Target: DNA primase from Bacteria (the sequence may be a single domain): MIEEKFIQELLERVDIVDVVSRHIQLEAGEVNFTAPCPFHTETTSSFAVSRERQFYHCFGCEAHGSAIGFLMQYSNLSFTEAVEELARSVGMAVEHDGTDSA

Starting binder, an antibody Fv with a heavy and a light chain, each numbered sequentially from its first residue: VH: EVQLVESGGGLVQPGGSLRLSCAASGYTFTSSAIHWVRQAPGKGLEWIGGINPFNGSPIFSPKFKGRFTISADTSKNTAYLQMNSLRAEDTAVYYCARRDPTTNSAYWGQGTLVTVSS VL: DIQMTQSPSSLSASVGDRVTITCRASSSDSLAPFHWYQQKPGKAPKLLIYSATTLQSGVPSRFSGSRSGTDFTLTISSLQPEDFATYYCQQKDFEITFGQGTKVEIK

Co-folded model of the target and the binder:
């Protein structure tokens, strides 16, 4: 199991807009970045990514989460796998609390 | 047929804890968020928070953050509301709800009553 | 935190009356969906109107919704006996906010 303080430090270094932009084309809006939602089959641009909140939310299907949550859902990664991918992207070594999680 | 069924309500003393369950059926559990909404007797609707069951991400009304937690168990198609440090003002009927993003149909459970009384 | 000011808190009306209920949202910058619900005693809420103006399937055409900036209106053009209920507005941004409710009672 990965320590909570490590998760918080990781998310402070990560920019969700950069993470999401590696996978889908985002358009800059006045407040948020937007795209058609990758998690349901509608054609609307109801998927919003907030740099201020570091959070995504689809106003259509209500998918939401952090950068970790995005990778879990978009790339079908486990929590641990998503954390490890983000940690590599910002040069952090994953630390555990002495338990292994799948 | 889509169903949401709340359970776990009952009488609890102030300062106590209670876990509510929302058993979901009739759709792909991870395809849409589940929300918890409560209604005190004779009062209006109050959103507590929701969860994305696919990745386990909760979102909370600022009023409830810290005392309440929301989780989901995808192996049981069930969402949970854990309520701690309960107070008399938490007495309410608690609903779970979802919206089908394809049809925009709203689905609500029947509600479960929580009574916090000394 | 988004605030919804719903008015009136209650009203009395007769069958056949035109009824108007308003909600004011705290911000006009949100593209967040806005909805209207009906609730009868002892029942869960029922979605009437989604996205401010679109009637949910099976909702009678006497119900309509409109928007002007941050002001949202639910109108019942000719009140029927089954319309005596409490009505709630809801805005669904990153967080969900309900109005305080409007109880429509028989005069």
């Amino acid at each position: 199991m990965i320590e909570e303080k490590f998760i918080q430090e990781l998310l402070e270094r990560v920019d969700i807009v950069d993470v999401v932009s590696r996978h889908i084309q985002l358009e800059a809006g006045e407040v948020n970045f937007t795209a058609p939602c990758p998690f349901h089959t509608e054609t609307t641009s109801s998927f919003a990514v907030s740099r201020e909140r570091q959070f995504y939310h689809c106003f259509g299907c209500e998918a939401h989460g952090s950068a970790i949550g995005f990778l879990m859902q978009y790339s079908n990664l486990s929590f641990t796998e998503a954390v490890e991918e983000l940690a590599r992207s910002v040069g952090m070594a994953v630390e555990h609390d002495g338990t292994d999680s799948a | 047929e889509v169903q949401l069924v709340e359970s776990g309500g009952g009488l609890v003393q102030p300062g106590g804890s209670l876990r509510l369950s929302c058993a979901a059926s009739g759709y792909t559990f991870t395809s849409s968020a589940i929300h918890w909404v409560r209604q005190a007797p004779g009062k209006g609707l109050e959103w507590i928070g929701g969860i994305n069951p696919f990745n386990g991400s909760p979102i909370f009304s600022p009023k409830f953050k810290g005392r309440f937690t929301i989780s989901a168990d995808t192996s049981k198609n069930t969402a949970y509301l854990q309520m701690n440090s309960l107070r008399a003002e938490d007495t309410a009927v608690y609903y779970c709800a979802r919206r089908d993003p394809t049809t925009n149909s709203a689905y609500w459970g029947q509600g479960t009553l929580v009574t916090v009384s000394s | 935190d988004i605030q919804m000011t719903q008015s009136p808190s209650s009203l009395s009306a007769s069958v056949g009356d035109r009824v108007t209920i308003t909600c004011r949202a705290s911000s006009s910058d949100s593209l967040a969906p806005f909805h209207w619900y009906q609730q009868k005693p002892g029942k869960a809420p029922k979605l009437l109107i989604y996205s401010a103006t679109t009637l949910q399937s099976g909702v009678p055409s006497r119900f309509s919704g409109s928007r002007s900036g941050t002001d949202f209106t639910l109108t019942i053009s000719s009140l029927q006996p089954e319309d005596f209920a409490t009505y709630y507005c809801q805005q669904k941004d990153f967080e969900i906010t309900f109005g305080q409710g409007t109880k429509v009672e028989i005069k």

All structures and outcomes below are computed, not measured, so real binding could turn out differently, and whether any of these designs binds is unknown.

## Heavy-chain Asn52Asp + Arg99Lys

Following Asn52Asp + Arg99Lys, the complex with the target is predicted to be much less stable than the starting design, which stays the running best. Heavy-chain Asn52, in CDR-H2, hydrogen-bonds target His64 through both its backbone and its side chain, and also reaches target Gln73. Arg99, in CDR-H3, forms a salt bridge with target Glu62 and a hydrogen bond to the backbone of Gly60. The variant yields no reliable modelled complex, so its new contacts can't be read. Lysine keeps the positive charge, so charge alone doesn't explain the loss, and the pair leaves open which substitution matters more.

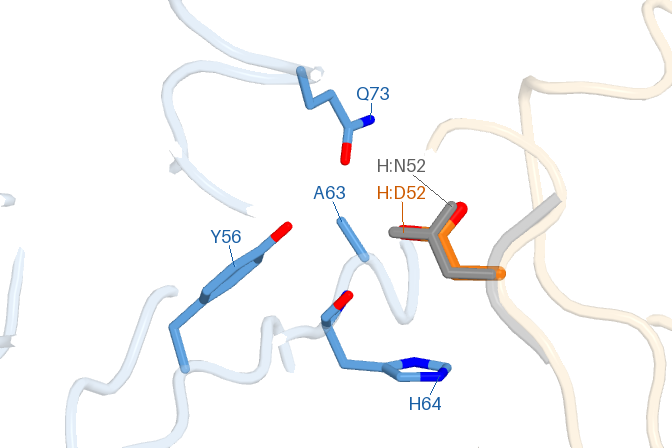
Close-up of heavy-chain Asn52Asp laid onto the earlier design's pose, with the old side chain in gray, the new one in orange and target residues Tyr56, Ala63, His64 and Gln73 in blue. These views use one predicted model apiece and draw its polar contacts as dashes; the text follows the consensus of the predictions, so the two can differ.

## Light-chain Asp29Tyr

Asp29Tyr is worth a look, because it is predicted to impair binding to the target severely; the running best is unchanged. Light-chain Asp29, in CDR-L1, has no lasting contact with the target in the starting design, so there is no obvious bond to lose. The variant has no dependable pose. A plausible inference is that a large aromatic ring fits poorly where a small, charged side chain sat.

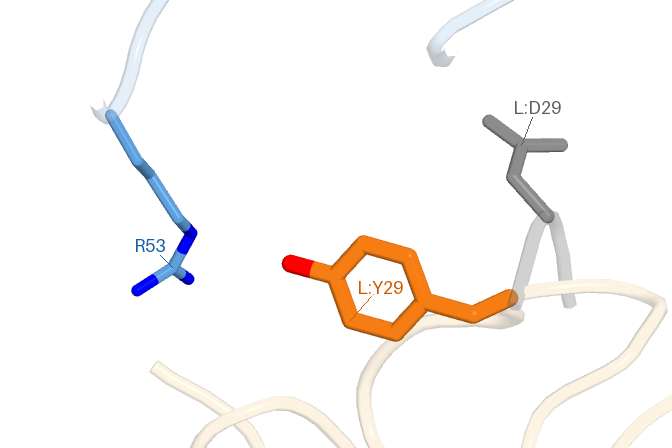
Close-up of light-chain Asp29Tyr laid onto the earlier design's pose, with target residue Arg53.

## Heavy-chain Phe54Asp

With Phe54Asp, the predicted affinity of the binder for the target falls sharply, and the variant is set aside. Heavy-chain Phe54, in CDR-H2, rests against target Gln73, which lies in a helix. Aspartate is smaller, charged and not aromatic, and the model finds no trustworthy arrangement for it. The likely cause is the loss of the broad aromatic surface.

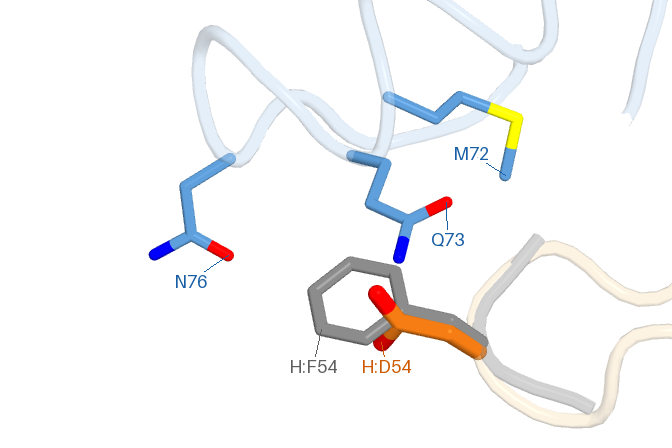
Close-up of heavy-chain Phe54Asp laid onto the earlier design's pose, with target residues Met72, Gln73 and Asn76.

## Heavy-chain Phe54Ile

Following Phe54Ile, the complex with the target is again predicted to be much less stable, and the starting design remains the running best. This substitution is a useful partner to the last one, because isoleucine is hydrophobic, as phenylalanine is, but has no ring. The contact with Gln73 can't be followed, since the modelled pose is unreliable. Taken together, the two variants suggest that greasiness is not enough here and that the aromatic ring itself matters.

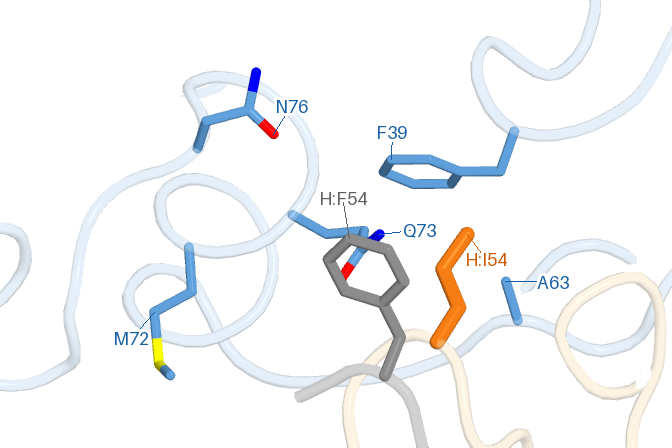
Close-up of heavy-chain Phe54Ile, with target residues Phe39, Ala63, Met72, Gln73 and Asn76.

## Heavy-chain Asn55Tyr

Asn55Tyr is worth a look, because it is predicted to impair binding to the target badly; it is not carried forward. Heavy-chain Asn55, in CDR-H2, is a busy residue. Its side chain hydrogen-bonds target Tyr56 and the backbone of His64 and Gly69, and it nestles against Gly69 and Met72. The variant has no credible pose. Tyrosine is much bulkier than asparagine, so it probably can't take the same place in this close-fitting network.

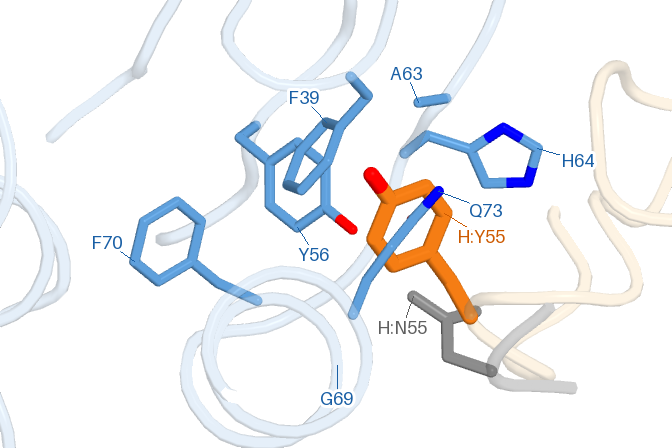
Close-up of heavy-chain Asn55Tyr laid onto the earlier design's pose, with target residues Phe39, Tyr56, Ala63, His64, Gly69, Phe70 and Gln73.

## Heavy-chain Ala33Tyr + light-chain Lys92His

With Ala33Tyr + Lys92His, the affinity of the binder for the target is predicted to fall by a wide margin, and the running best stays put. Heavy-chain Ala33, in CDR-H1, makes only light contact with target Glu62 and His64. Light-chain Lys92, in CDR-L3, lies against Glu62 and forms a salt bridge with it. No firm pose emerges for the variant. Histidine carries positive charge less reliably than lysine, which may weaken the pairing with Glu62, but the added bulk at position 33 could be equally to blame.

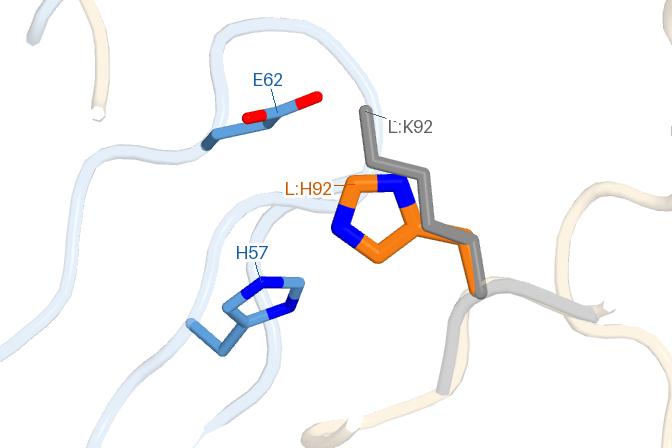
Close-up of light-chain Lys92His laid onto the earlier design's pose, with target residues His57 and Glu62.

## Heavy-chain Ala33Arg + Asn52His

Following Ala33Arg + Asn52His, the modelled complex with the target is far less stable, and the variant is dropped. Both heavy-chain positions have appeared before: Ala33 brushes Glu62 and His64, while Asn52 holds His64 and Gln73 by hydrogen bonds. Neither new side chain can be placed with confidence. Both are larger than the ones they replace, so crowding is a reasonable guess, though the pair can't show where.

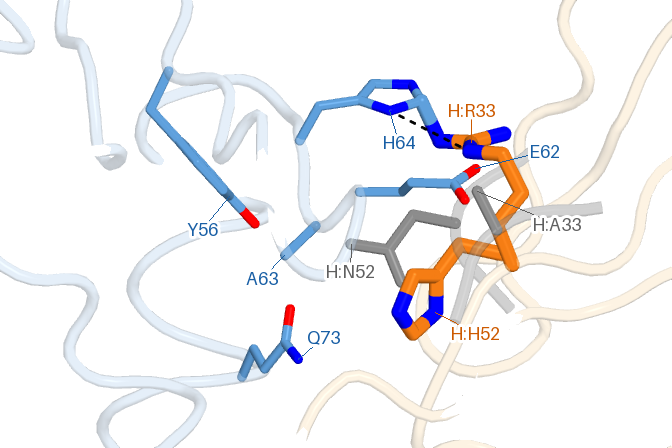
Close-up of heavy-chain Asn52His and Ala33Arg, with target residues Tyr56, Glu62, Ala63, His64 and Gln73.

## Light-chain Asp93Glu

Asp93Glu is worth a look, because it is predicted to impair binding to the target strongly despite being a conservative substitution; the running best is kept. Light-chain Asp93, in CDR-L3, only grazes target His57 and Phe59. Glutamate has the same charge and is one carbon longer, so length is the likelier culprit. With no reliable pose and so little contact to begin with, the size of the drop stays largely unexplained.

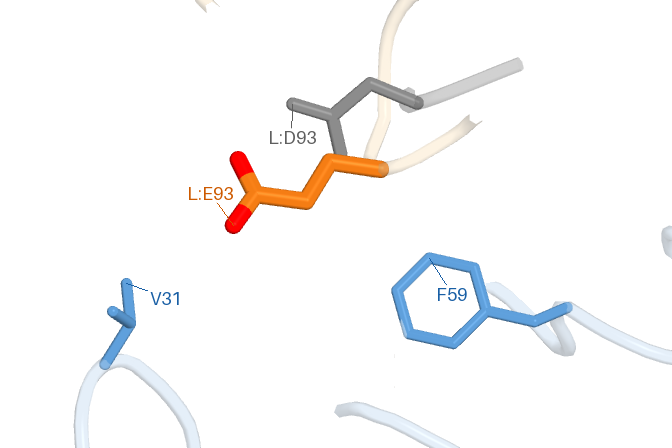
Close-up of light-chain Asp93Glu, with target residues Val31 and Phe59.

## Light-chain Pro33Leu + Lys92Arg

With Pro33Leu + Lys92Arg, the predicted affinity of the binder for the target falls steeply, and the starting design is still the running best. Light-chain Pro33, in CDR-L1, sits against target Phe59, and Lys92 pairs with Glu62. Both substitutions look mild on paper, one hydrophobic for another and one positive charge for another. Yet the variant has no convincing pose, and the contacts don't say which change does the harm.

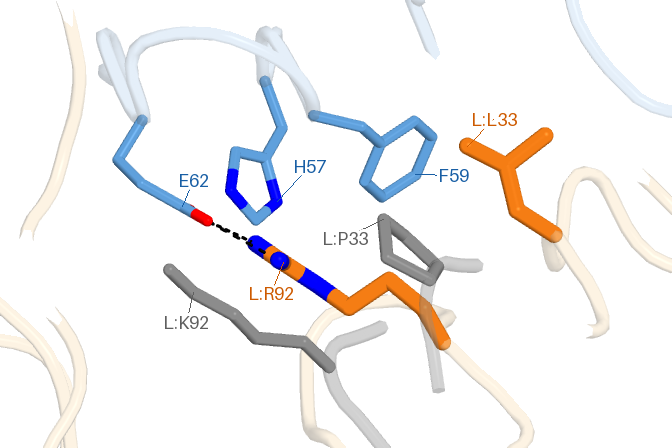
Close-up of light-chain Lys92Arg and Pro33Leu, with target residues His57, Phe59 and Glu62.

## Heavy-chain Arg99His + Thr102Ser

Following Arg99His + Thr102Ser, the complex with the target is predicted to be more stable, and this variant becomes the running best. The contacts don't explain why. Arg99 gives up its salt bridge with Glu62 and its hydrogen bond to Gly60, and His99 keeps only slight contact with those two residues. Position 102, also in CDR-H3, has no steady contact before or after. On the light chain, Lys92 no longer lies against Glu62, and Asp29 now sits near target Glu30, which has the same charge. The two substitutions come together, so neither can claim the gain.

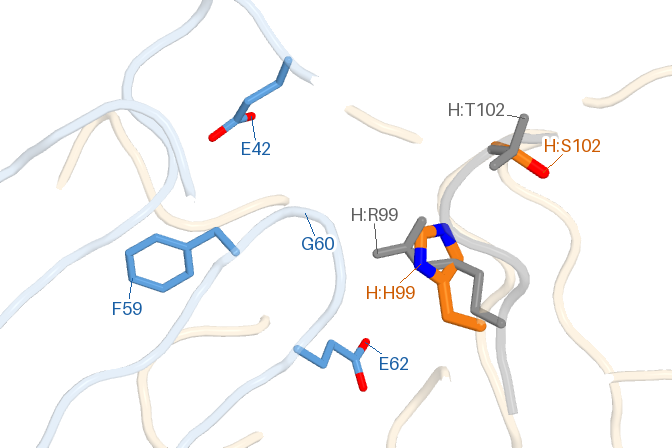
Close-up of heavy-chain Arg99His and Thr102Ser, with target residues Glu42, Phe59, Gly60 and Glu62.

## Light-chain Asp29Tyr, on the new background

Asp29Tyr is worth a second look, because on this background too it is predicted to impair binding to the target severely; the running best stays as it is. Asp29 now lies near Glu30, so removing its negative charge might have seemed helpful. The variant still has no dependable pose, and the bulk of the tyrosine remains the simplest suspect.

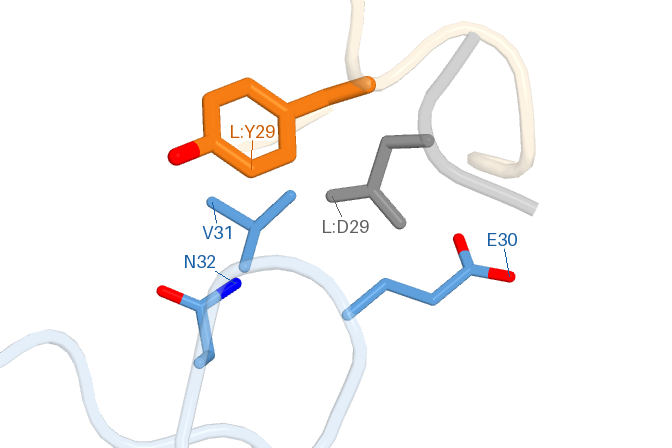
Close-up of light-chain Asp29Tyr laid onto the earlier design's pose, with target residues Glu30, Val31 and Asn32.

## Heavy-chain Gly50Asp

With Gly50Asp, the affinity of the binder for the target is predicted to rise by a large margin, and the variant becomes the running best. Heavy-chain Gly50, at the start of CDR-H2, has no side chain and no steady contact. Asp50 hydrogen-bonds target His64 and lies against it. Nearby, Ser57 trades its backbone hydrogen bond to His64 for one from its side chain, and Asn52 loses its backbone bond. The likely reason for the gain is that a small acidic side chain suits a polar histidine.

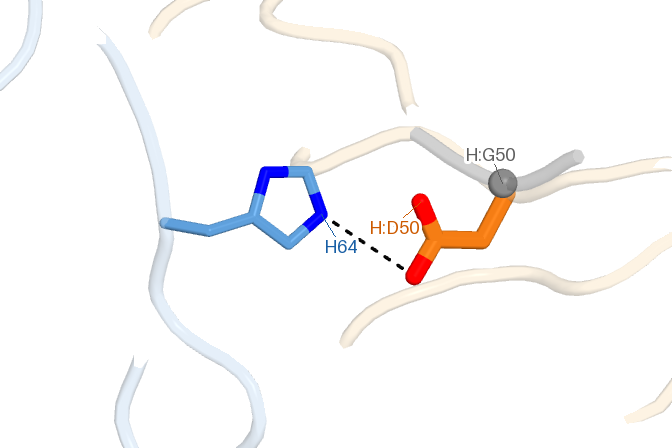
Close-up of heavy-chain Gly50Asp, with target residue His64.

## Heavy-chain Pro58Tyr + light-chain Leu31Ile

Following Pro58Tyr + Leu31Ile, the complex with the target is predicted to be about equally stable, so the running best is retained. Heavy-chain Pro58, in CDR-H2, lightly touches target Phe55 and His64, and Tyr58 reaches only His64. Light-chain Leu31, in CDR-L1, loses its hydrophobic contact with Phe59 when it becomes isoleucine. Ser57 gains a hydrogen bond to the backbone of His64, which may offset that loss.

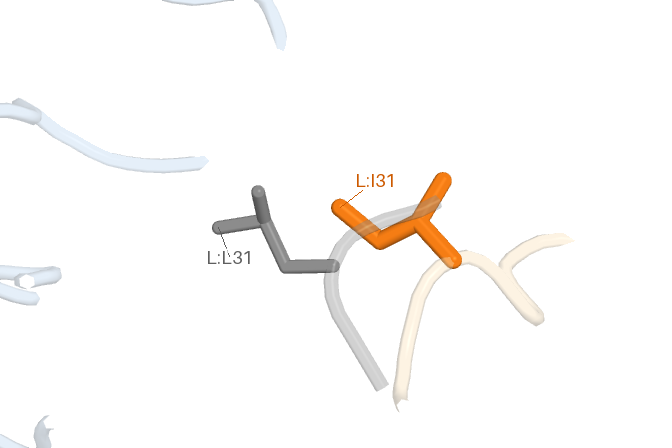
Close-up of light-chain Leu31Ile, with the old binder laid onto the new pose and no target residue close enough to be drawn.

## Light-chain Pro33Tyr

Pro33Tyr is worth a look, because it is not predicted to move binding to the target noticeably; it isn't carried forward. Tyr33 still covers Phe59, as Pro33 does. Around it, Ala32 loses its contact with Phe59 while Lys92 settles back against Glu62. Preserved contact with Phe59 is probably why so large a change in size costs so little.

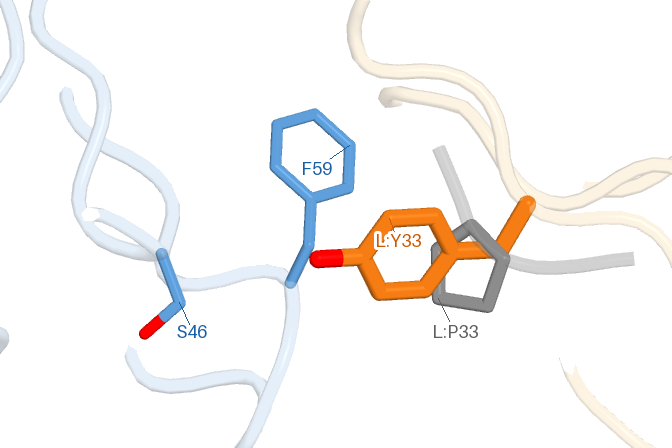
Close-up of light-chain Pro33Tyr, with target residues Ser46 and Phe59.

## Heavy-chain Asp50Tyr

With Asp50Tyr, the predicted affinity of the binder for the target falls heavily, and Asp50 stays in the running best. This time the pose is clear enough to read. Tyr50 still lies against His64 but no longer hydrogen-bonds it. Ser57 also loses its side-chain bond to His64, although backbone bonds from Asn52 and Ser57 return. Contact alone seems a poor substitute for the polar, acidic group.

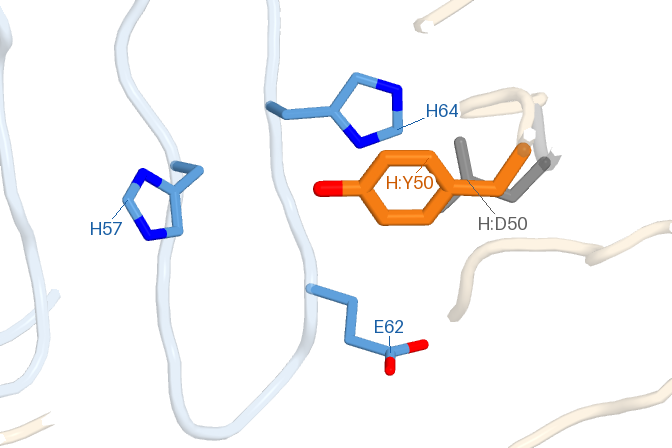
Close-up of heavy-chain Asp50Tyr, with target residues His57, Glu62 and His64.

## Light-chain Ile96Thr

Following Ile96Thr, the complex with the target is predicted to be more stable, and the variant becomes the running best. Light-chain position 96, at the end of CDR-L3, has no steady contact with either side chain. The one recorded change is at its neighbor Phe94, which now also rests on target Phe59. Any benefit is therefore probably indirect, and the contacts don't settle how it arises.

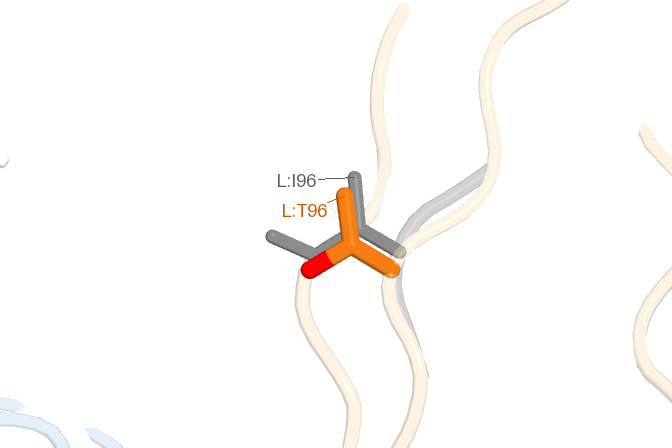
Close-up of light-chain Ile96Thr, with no target residue close enough to be drawn.

## Heavy-chain Asn55Tyr, on the new background

Asn55Tyr is worth repeating, because it is again predicted to impair binding to the target badly; the running best keeps Asn55. That residue still bonds Tyr56 and the backbone of His64 and Gly69, and the variant still lacks a believable pose. The improvements elsewhere don't make room for the larger side chain.

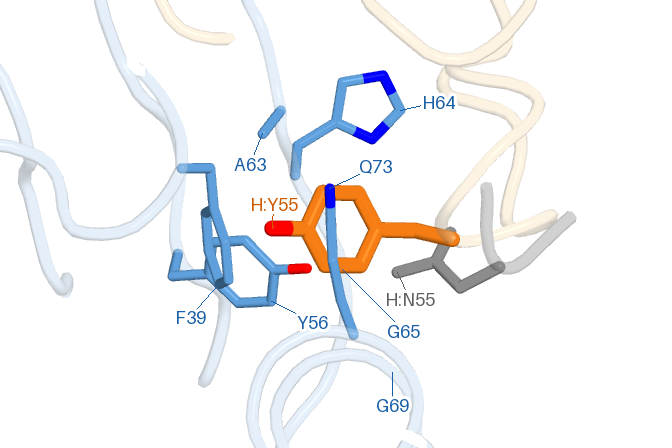
Close-up of heavy-chain Asn55Tyr laid onto the earlier design's pose, with target residues Phe39, Tyr56, Ala63, His64, Gly65, Gly69 and Gln73.

## Light-chain Pro33Ile

With Pro33Ile, the predicted affinity of the binder for the target stays about where it was, and Pro33 is retained. Ile33 keeps the contact with Phe59, as Tyr33 does. The position seems to accept hydrophobic side chains of various shapes.

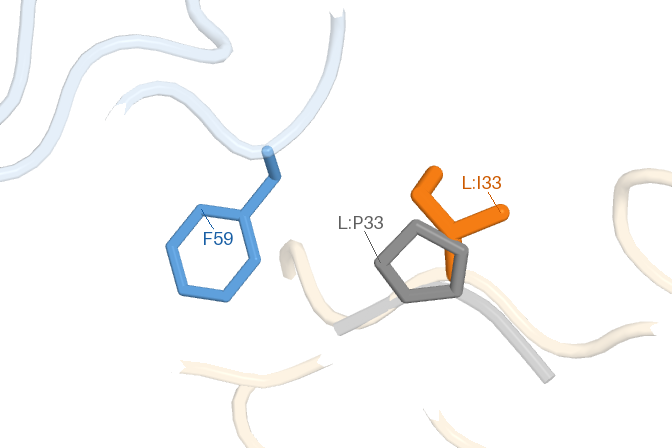
Close-up of light-chain Pro33Ile, with target residue Phe59.

## What this target wants from a binder

The overall best design carries heavy-chain Arg99His, Thr102Ser and Gly50Asp with light-chain Ile96Thr, and is predicted to bind far better than the start: VH: EVQLVESGGGLVQPGGSLRLSCAASGYTFTSSAIHWVRQAPGKGLEWIGDINPFNGSPIFSPKFKGRFTISADTSKNTAYLQMNSLRAEDTAVYYCARHDPSTNSAYWGQGTLVTVSS VL: DIQMTQSPSSLSASVGDRVTITCRASSSDSLAPFHWYQQKPGKAPKLLIYSATTLQSGVPSRFSGSRSGTDFTLTISSLQPEDFATYYCQQKDFETTFGQGTKVEIK

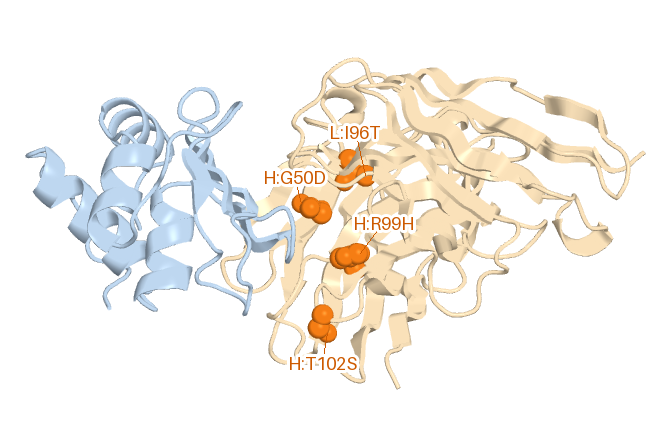
The whole final complex, with the target in pale blue, the binder in pale orange and the side chains that differ from the start as orange spheres.

The predictions favor a heavy-chain CDR-H2 built around target His64. Position 50 wants a small acidic side chain, since aspartate far outdoes both glycine and tyrosine. Position 55 wants a compact, polar asparagine, and tyrosine fails there on two backgrounds. Position 54 wants an aromatic ring against Gln73, because neither aspartate nor isoleucine replaces it. Asn52 is best left alone, though it was only changed alongside other residues.

On the light chain, Phe94 spreads over a patch that includes Phe55, Tyr56 and Phe59, and Lys92 pairs with Glu62. Keeping that lysine is prudent, but its variants were all paired too. Position 33 needs only something that covers Phe59. The predictions advise against bulk at Asp29 and even a slight lengthening at Asp93.

At heavy-chain position 99, a salt bridge is not essential: histidine, together with Thr102Ser, is predicted to do better without it. That result and Ile96Thr are reminders that visible contacts don't account for every gain.